# Reading a nanobody's interface with TonB

The starting design is a nanobody that lies across a loop and neighbouring strands of its target, the biopolymer transporter TonB from Flavobacterium.

Target sequence: MKNFLLLAVLFFSIQLGYGQEKTIHPNQNSLYSSAGIEVKPDFPGGIKEFHKYIAKNYITPREAKEIKGKIYVTFIVEIDGSLTDIKVLRDLGFGTSEEAIRVLKLSPKWIPGQQKGMQVRSLFTLPISINGF

Starting nanobody: QVQLQESGGGLVQPGGSLRLSCAASGGTFDTLQSSWVRQAPGEGREWVSSILEMDGRTFYADSVKGRFTIARDNVKNTLYLLMDSLKSDDTAVYYCAKLVYRDESGTHDHWGQGTQVTVSS

Folding the sequences together gives this model.
Amino acid sequence: MKNFLLLAVLFFSIQLGYGQEKTIHPNQNSLYSSAGIEVKPDFPGGIKEFHKYIAKNYITPREAKEIKGKIYVTFIVEIDGSLTDIKVLRDLGFGTSEEAIRVLKLSPKWIPGQQKGMQVRSLFTLPISINGF
Amino acid sequence: QVQLQESGGGLVQPGGSLRLSCAASGGTFDTLQSSWVRQAPGEGREWVSSILEMDGRTFYADSVKGRFTIARDNVKNTLYLLMDSLKSDDTAVYYCAKLVYRDESGTHDHWGQGTQVTVSS
């Protein structure tokens, strides 16, 4: 009812929200989860090629040669396939997570996720195996 | 073996609220992400919200930010979606999805059966 009393503050936001700022050239800043979207982001050639990339490029730190396990990471796969906001969720210590981050920063472009036929920014969670499976 | 069962759906008027639950049984914490995904009649599935299982961070689709809250209860092994300020556009079947990882196949979703939410006057 009383739209005038809110003009000082809300005119920019509420009225424009009513206008459905949906653009013909949408801002792809929205972040999707890879869980449950129509097409998940993926490494070019799939998980087997990702394992080969890690095997080729990951240099096990000297202090970690006897450590076996998985490092869990999250990152955003951007629409251009670059990886951003790389975070370690479970570290094994001894420089292993730092090396995982380095290798991910050097990654080839990923294939972005898709929703409703559009490429989207999506959050991905993935383990990286250290010294074995 | 994890089984997922959603509940809490129903008929509600615009502006109303609902709490959806997703009970997980037969499994524990192998899940990387837990999500709510919805499907309106005649449309594809739309991601709604996720929680990262290892650190608890939450994420929301733009269409539900500020109105929906994802939460979990690890004692009850239950995922929740608290929905406020419901609109007719929220009418859909709501699914619980859990992202799991396998070394040989990568990531894939494990889905519940769905619960119907209908928002109409």

Numbering is sequential along each chain, with no antibody scheme. The nanobody's binding loops, CDR1, CDR2 and CDR3, meet the target's strands around Tyr72, Leu89 and Leu123 to Pro127. Together with the framework, they also cover the target loop from Ser30 to Lys40. All structures and outcomes here are computed predictions, not measurements. Each variant is made from the running best and compared with it.

## CDR1 and CDR2 against the loop and strands

Binder Ser35 rests on target Ala35, and binder Leu52 on target Leu123. What is the verdict on asparagine in place of each? Detrimental, by prediction. Asn35 adds a hydrogen bond to target Ser33, but Asn52 only grazes the strands, and some CDR3 contacts disappear. Lost hydrophobic packing may be the cost, though neither substitution is tested alone.

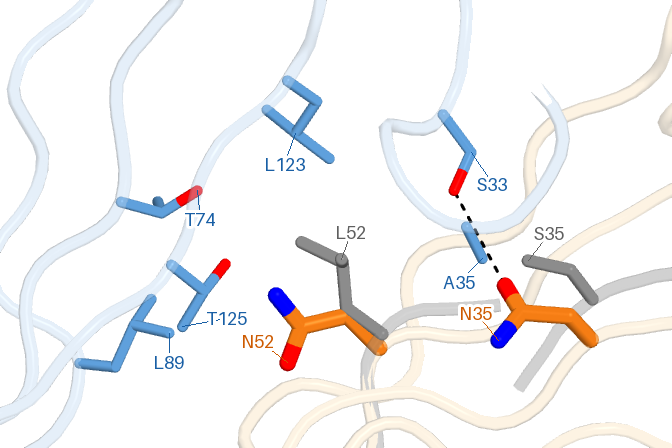
Asparagine in place of Ser35 and Leu52, with old side chains gray, new ones orange and target residues, including Ser33, Ala35 and Leu123, blue. Throughout, dashed lines are the polar contacts of just the one model drawn; only those that persist from model to model count as bonds in the text.

Binder Gln33 hydrogen-bonds to target Ser33 and Thr125, while binder Ser105 brushes target Ile47. Is histidine in place of Gln33, with glutamate in place of Ser105, harmful or helpful? Helpful, the prediction says, and this variant becomes the running best. His33 keeps the bonds and packs against target Ala35 and Leu123 to Thr125, while Glu105 still only brushes Ile47. The added packing might help, but the credit cannot be divided.

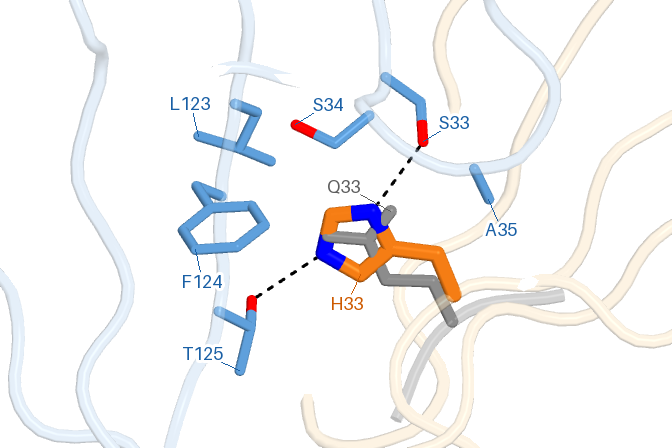
Histidine in place of Gln33, near target Ser33, Ala35 and Thr125.

Binder Arg57 sits near another positive charge, target Lys87. In what direction, if any, would lysine in place of Arg57 move predicted binding? Downward. Lys57 faces the same like charge, so the contacts do not explain the drop.

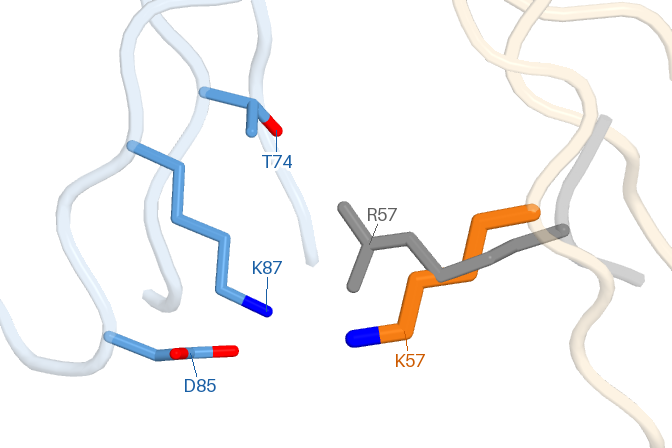
Lysine in place of Arg57, near target Thr74, Asp85 and Lys87.

Binder Ser35 touches target Ala35 and hydrogen-bonds to its backbone, and binder Asp55 leans on target Leu89. What is the verdict on glutamine in place of Ser35 with isoleucine in place of Asp55? Severely detrimental, as computed. No reliable pose emerges. Glutamine may crowd a space suited to serine, but either substitution could be responsible.

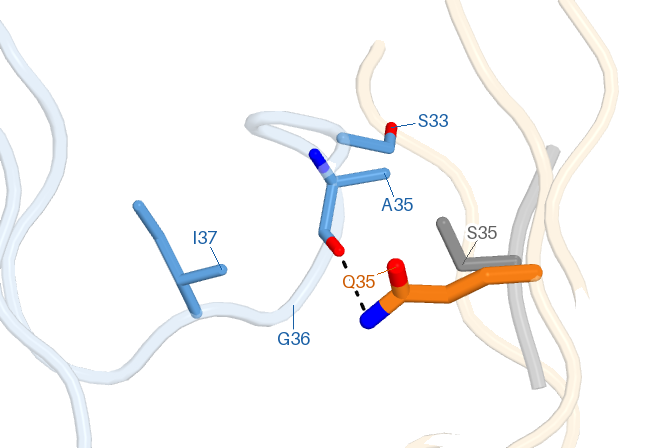
Glutamine in place of Ser35, near target Ser33, Ala35, Gly36 and Ile37.

Binder His33 spans the target's loop and strand, bonding to Ser33 and Thr125. Is asparagine in place of His33 harmful or helpful? Very harmful, according to the model. Asn33 hardly reaches those partners, and binder Ser35 and Asp55 lose contacts too. A short amide may end up enclosed without the hydrogen bonds that would repay its loss of water.

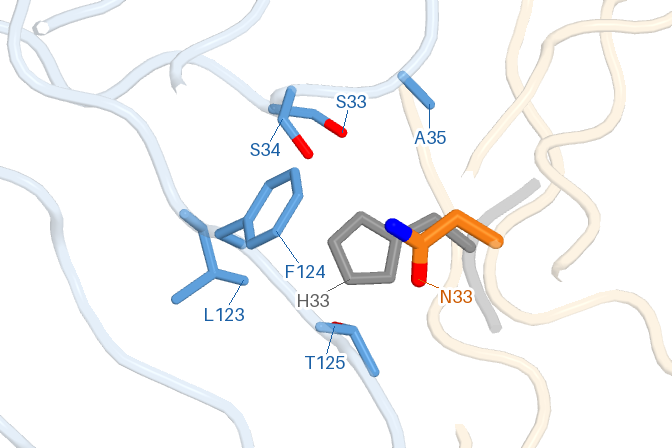
Asparagine in place of His33, near target Ser33, Ala35 and Thr125.

## CDR3 and the packing along the strands

Binder Tyr101 lies against target Pro127. Which way, if any, would leucine in place of Tyr101 move predicted binding? Sharply downward. The nanobody shifts, Leu101 meets target Tyr72 instead, and binder His33 loses part of its hold. Aromatic rings stack well on proline, and a branched side chain probably cannot substitute for that flat face.

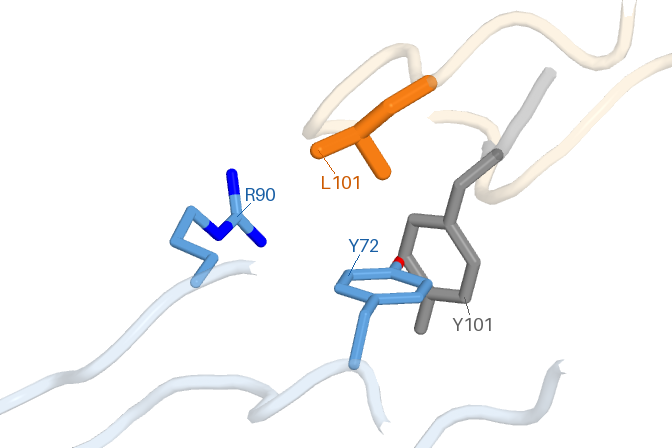
Leucine in place of Tyr101, near target Tyr72 and Arg90, with the old binder laid onto the new pose.

Binder Met54 nestles against target Tyr72, Leu89 and Arg90. What is the verdict on leucine in place of Met54? Neutral in the prediction, so methionine stays. Leu54 keeps Tyr72 and Leu89, suggesting that this hydrophobic patch matters more than reaching Arg90.

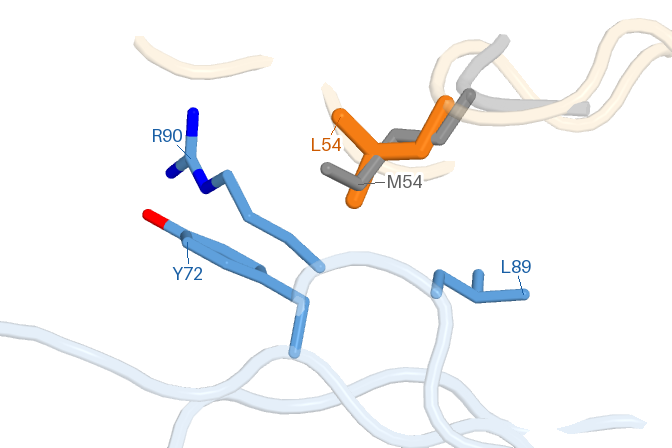
Leucine in place of Met54, near target Tyr72, Leu89 and Arg90.

Binder Leu99 touches target Ala35 and Lys40. Does arginine in place of Leu99 harm or help? It is predicted to do great harm. The model finds no dependable placement for the nanobody, plausibly because the new positive charge repels Lys40.

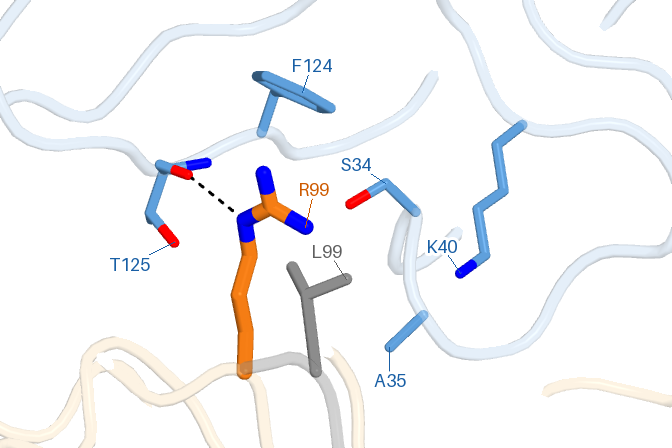
Arginine in place of Leu99, near target Ser34, Ala35 and Lys40.

Binder Gly106 just skims target Ile47. Where would proline in place of Gly106 take modelled binding? Downward. Pro106 makes no consistent contact, binder Asp103 loses its salt bridge to target Lys70, and binder His33 stops packing against target Thr125. Proline may restrict a backbone shape that CDR3 needs.

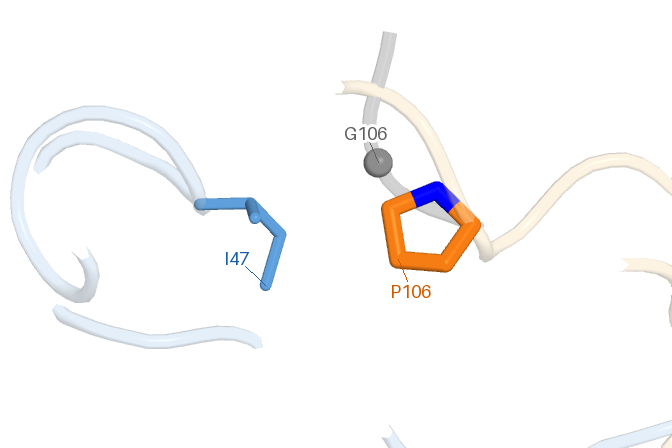
Proline in place of Gly106, near target Ile47.

Binder His33 has both packing contacts and hydrogen bonds to target Ser33 and Thr125. What is the verdict on isoleucine in place of His33? Neutral, as modelled, and histidine stays. Ile33 touches only target Ala35, so the contacts alone do not explain the tie. Perhaps a nonpolar side chain tolerates going without hydrogen bonds better than asparagine does.

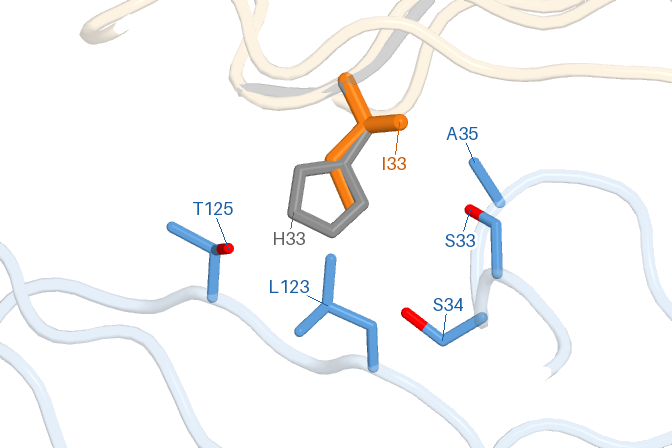
Isoleucine in place of His33, near target Ser33, Ala35 and Thr125, with the old binder laid onto the new pose.

Binder Met54 still covers target Tyr72, Leu89 and Arg90. Is glutamine in place of Met54 harmful or helpful? Harmful, by prediction. Gln54 retains only Leu89, and binder His33 loses much of its packing. Since leucine is tolerated, the position seems to need hydrophobic character more than length.

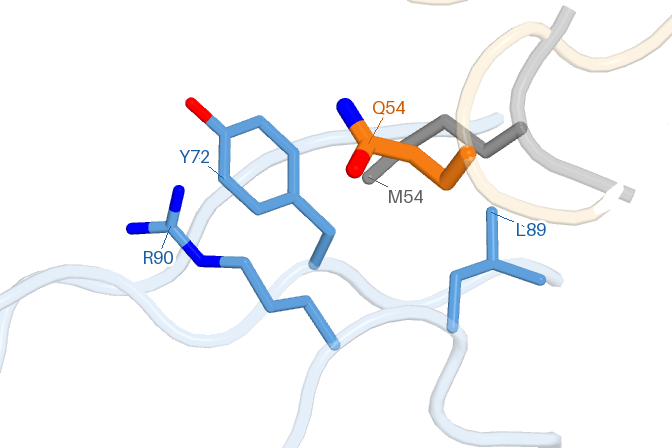
Glutamine in place of Met54, near target Tyr72, Leu89 and Arg90.

## The target's lysines and their surroundings

Binder Leu99 lies against target Ala35 and Lys40. In what direction, if any, would glutamate in place of Leu99 move predicted binding? Upward, making this the running best. Glu99 forms a salt bridge with Lys40 and hydrogen-bonds to target Ser34 and the Ala35 backbone, although binder His33 and Leu52 give up some packing. Set beside the arginine result, this points to charge complementarity.

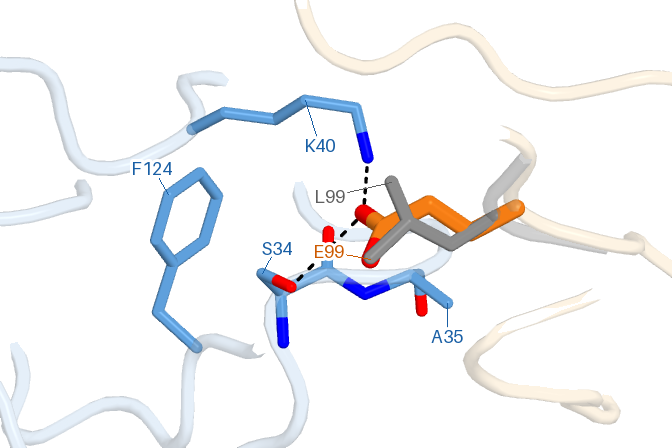
Glutamate in place of Leu99, near target Ser34, Ala35 and Lys40.

Binder Asp103 forms a salt bridge with target Lys70. What is the verdict on glutamate in place of Asp103? Neutral, as computed, so aspartate remains. Glu103 keeps the bridge, and the flexible lysine probably accommodates either length.

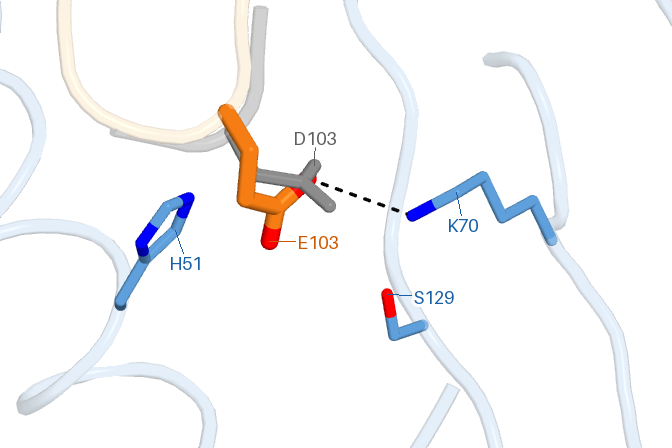
Glutamate in place of Asp103, near target His51, Lys70 and Ser129.

Binder Tyr101 now touches target Ile47 and Pro127 and hydrogen-bonds to target His51. Is phenylalanine in place of Tyr101 harmful or helpful? Neither, the model suggests, and tyrosine stays. Phe101 loses the bond but keeps the packing and adds target Leu126, while binder Asp103 gains a backbone hydrogen bond with His51. The ring appears to matter more than the hydroxyl.

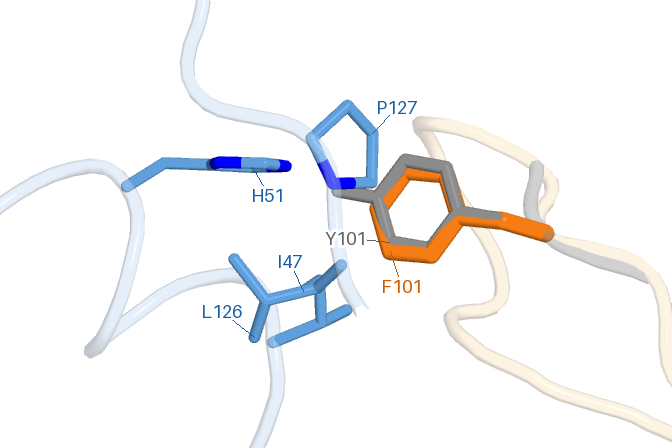
Phenylalanine in place of Tyr101, near target Ile47, His51, Leu126 and Pro127.

Binder His33 still bonds to target Ser33 and Thr125 and packs against target Ala35 and Leu123. Which way, if any, would glutamine in place of His33 move expected binding? Upward, so the starting residue returns in a new running best. Gln33 now hydrogen-bonds to target Ser33, Ser34 and the Leu123 backbone, and rests on Ala35. These partners differ in part from its original ones, perhaps because binder Glu99 has changed the local fit.

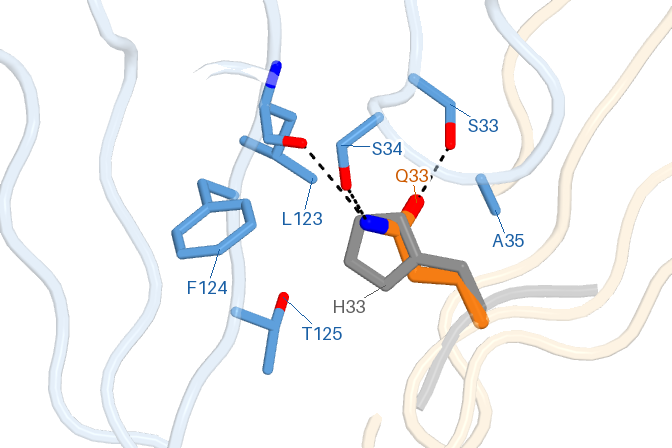
Glutamine in place of His33, near target Ser33, Ser34, Ala35 and Leu123.

Binder Glu99 engages target Ser34, Ala35 and Lys40, while binder Gly106 grazes target Ile47. What is the verdict on leucine in place of Glu99 with arginine in place of Gly106? Strongly detrimental, by prediction. The pose shifts, Leu99 only skims target Thr125, and Arg106 finds no lasting partner. Binder Gln33 and Ser35 lose hydrogen bonds, and a new salt bridge from binder Glu43 to target Lys116 does not compensate. Removing the glutamate probably hurts, but the arginine may contribute.

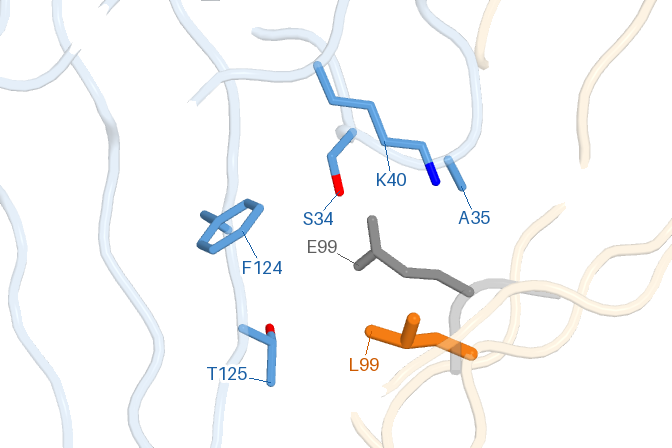
Leucine in place of Glu99, near target Ser34, Lys40 and Thr125.

## The whole interface

The best design overall carries glutamate in place of both Leu99 and Ser105, with Gln33 as at the start. It is predicted to bind far better than the starting design, and its interface is modelled with confidence.

Final nanobody: QVQLQESGGGLVQPGGSLRLSCAASGGTFDTLQSSWVRQAPGEGREWVSSILEMDGRTFYADSVKGRFTIARDNVKNTLYLLMDSLKSDDTAVYYCAKEVYRDEEGTHDHWGQGTQVTVSS

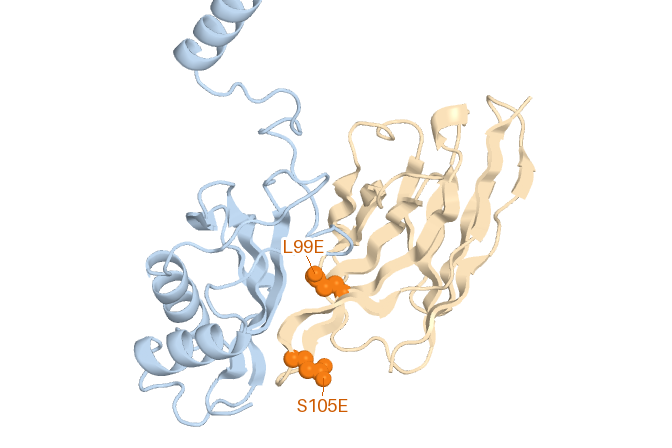
The final complex, with the target pale blue, the binder pale orange and side chains that differ from the start as orange spheres.

In the binder's CDR3, the predictions favor glutamate at 99 facing target Lys40 and Ser34, an aromatic ring at 101 against target Pro127, and either acidic residue at 103 beside target Lys70. Binder Glu105 is carried along, but its own contribution is unknown. Elsewhere on the binder, they favor methionine or leucine at 54 over target Tyr72 and Leu89, arginine over lysine at 57, and glutamine at 33 once Glu99 is present. A small serine at 35 and a hydrophobic leucine at 52 look worth keeping, though that evidence comes from paired substitutions. Framework residues such as Trp47 and Trp111 also cover the target loop but are untested.

The binder residues to avoid, on these predictions, are arginine at 99, leucine at 101, asparagine at 33, glutamine at 54 and proline at 106. This surface appears to want negative charge opposite its Lys40 and Lys70, hydrogen bonds to its Ser33 and Ser34, and hydrophobic or aromatic cover over its strands.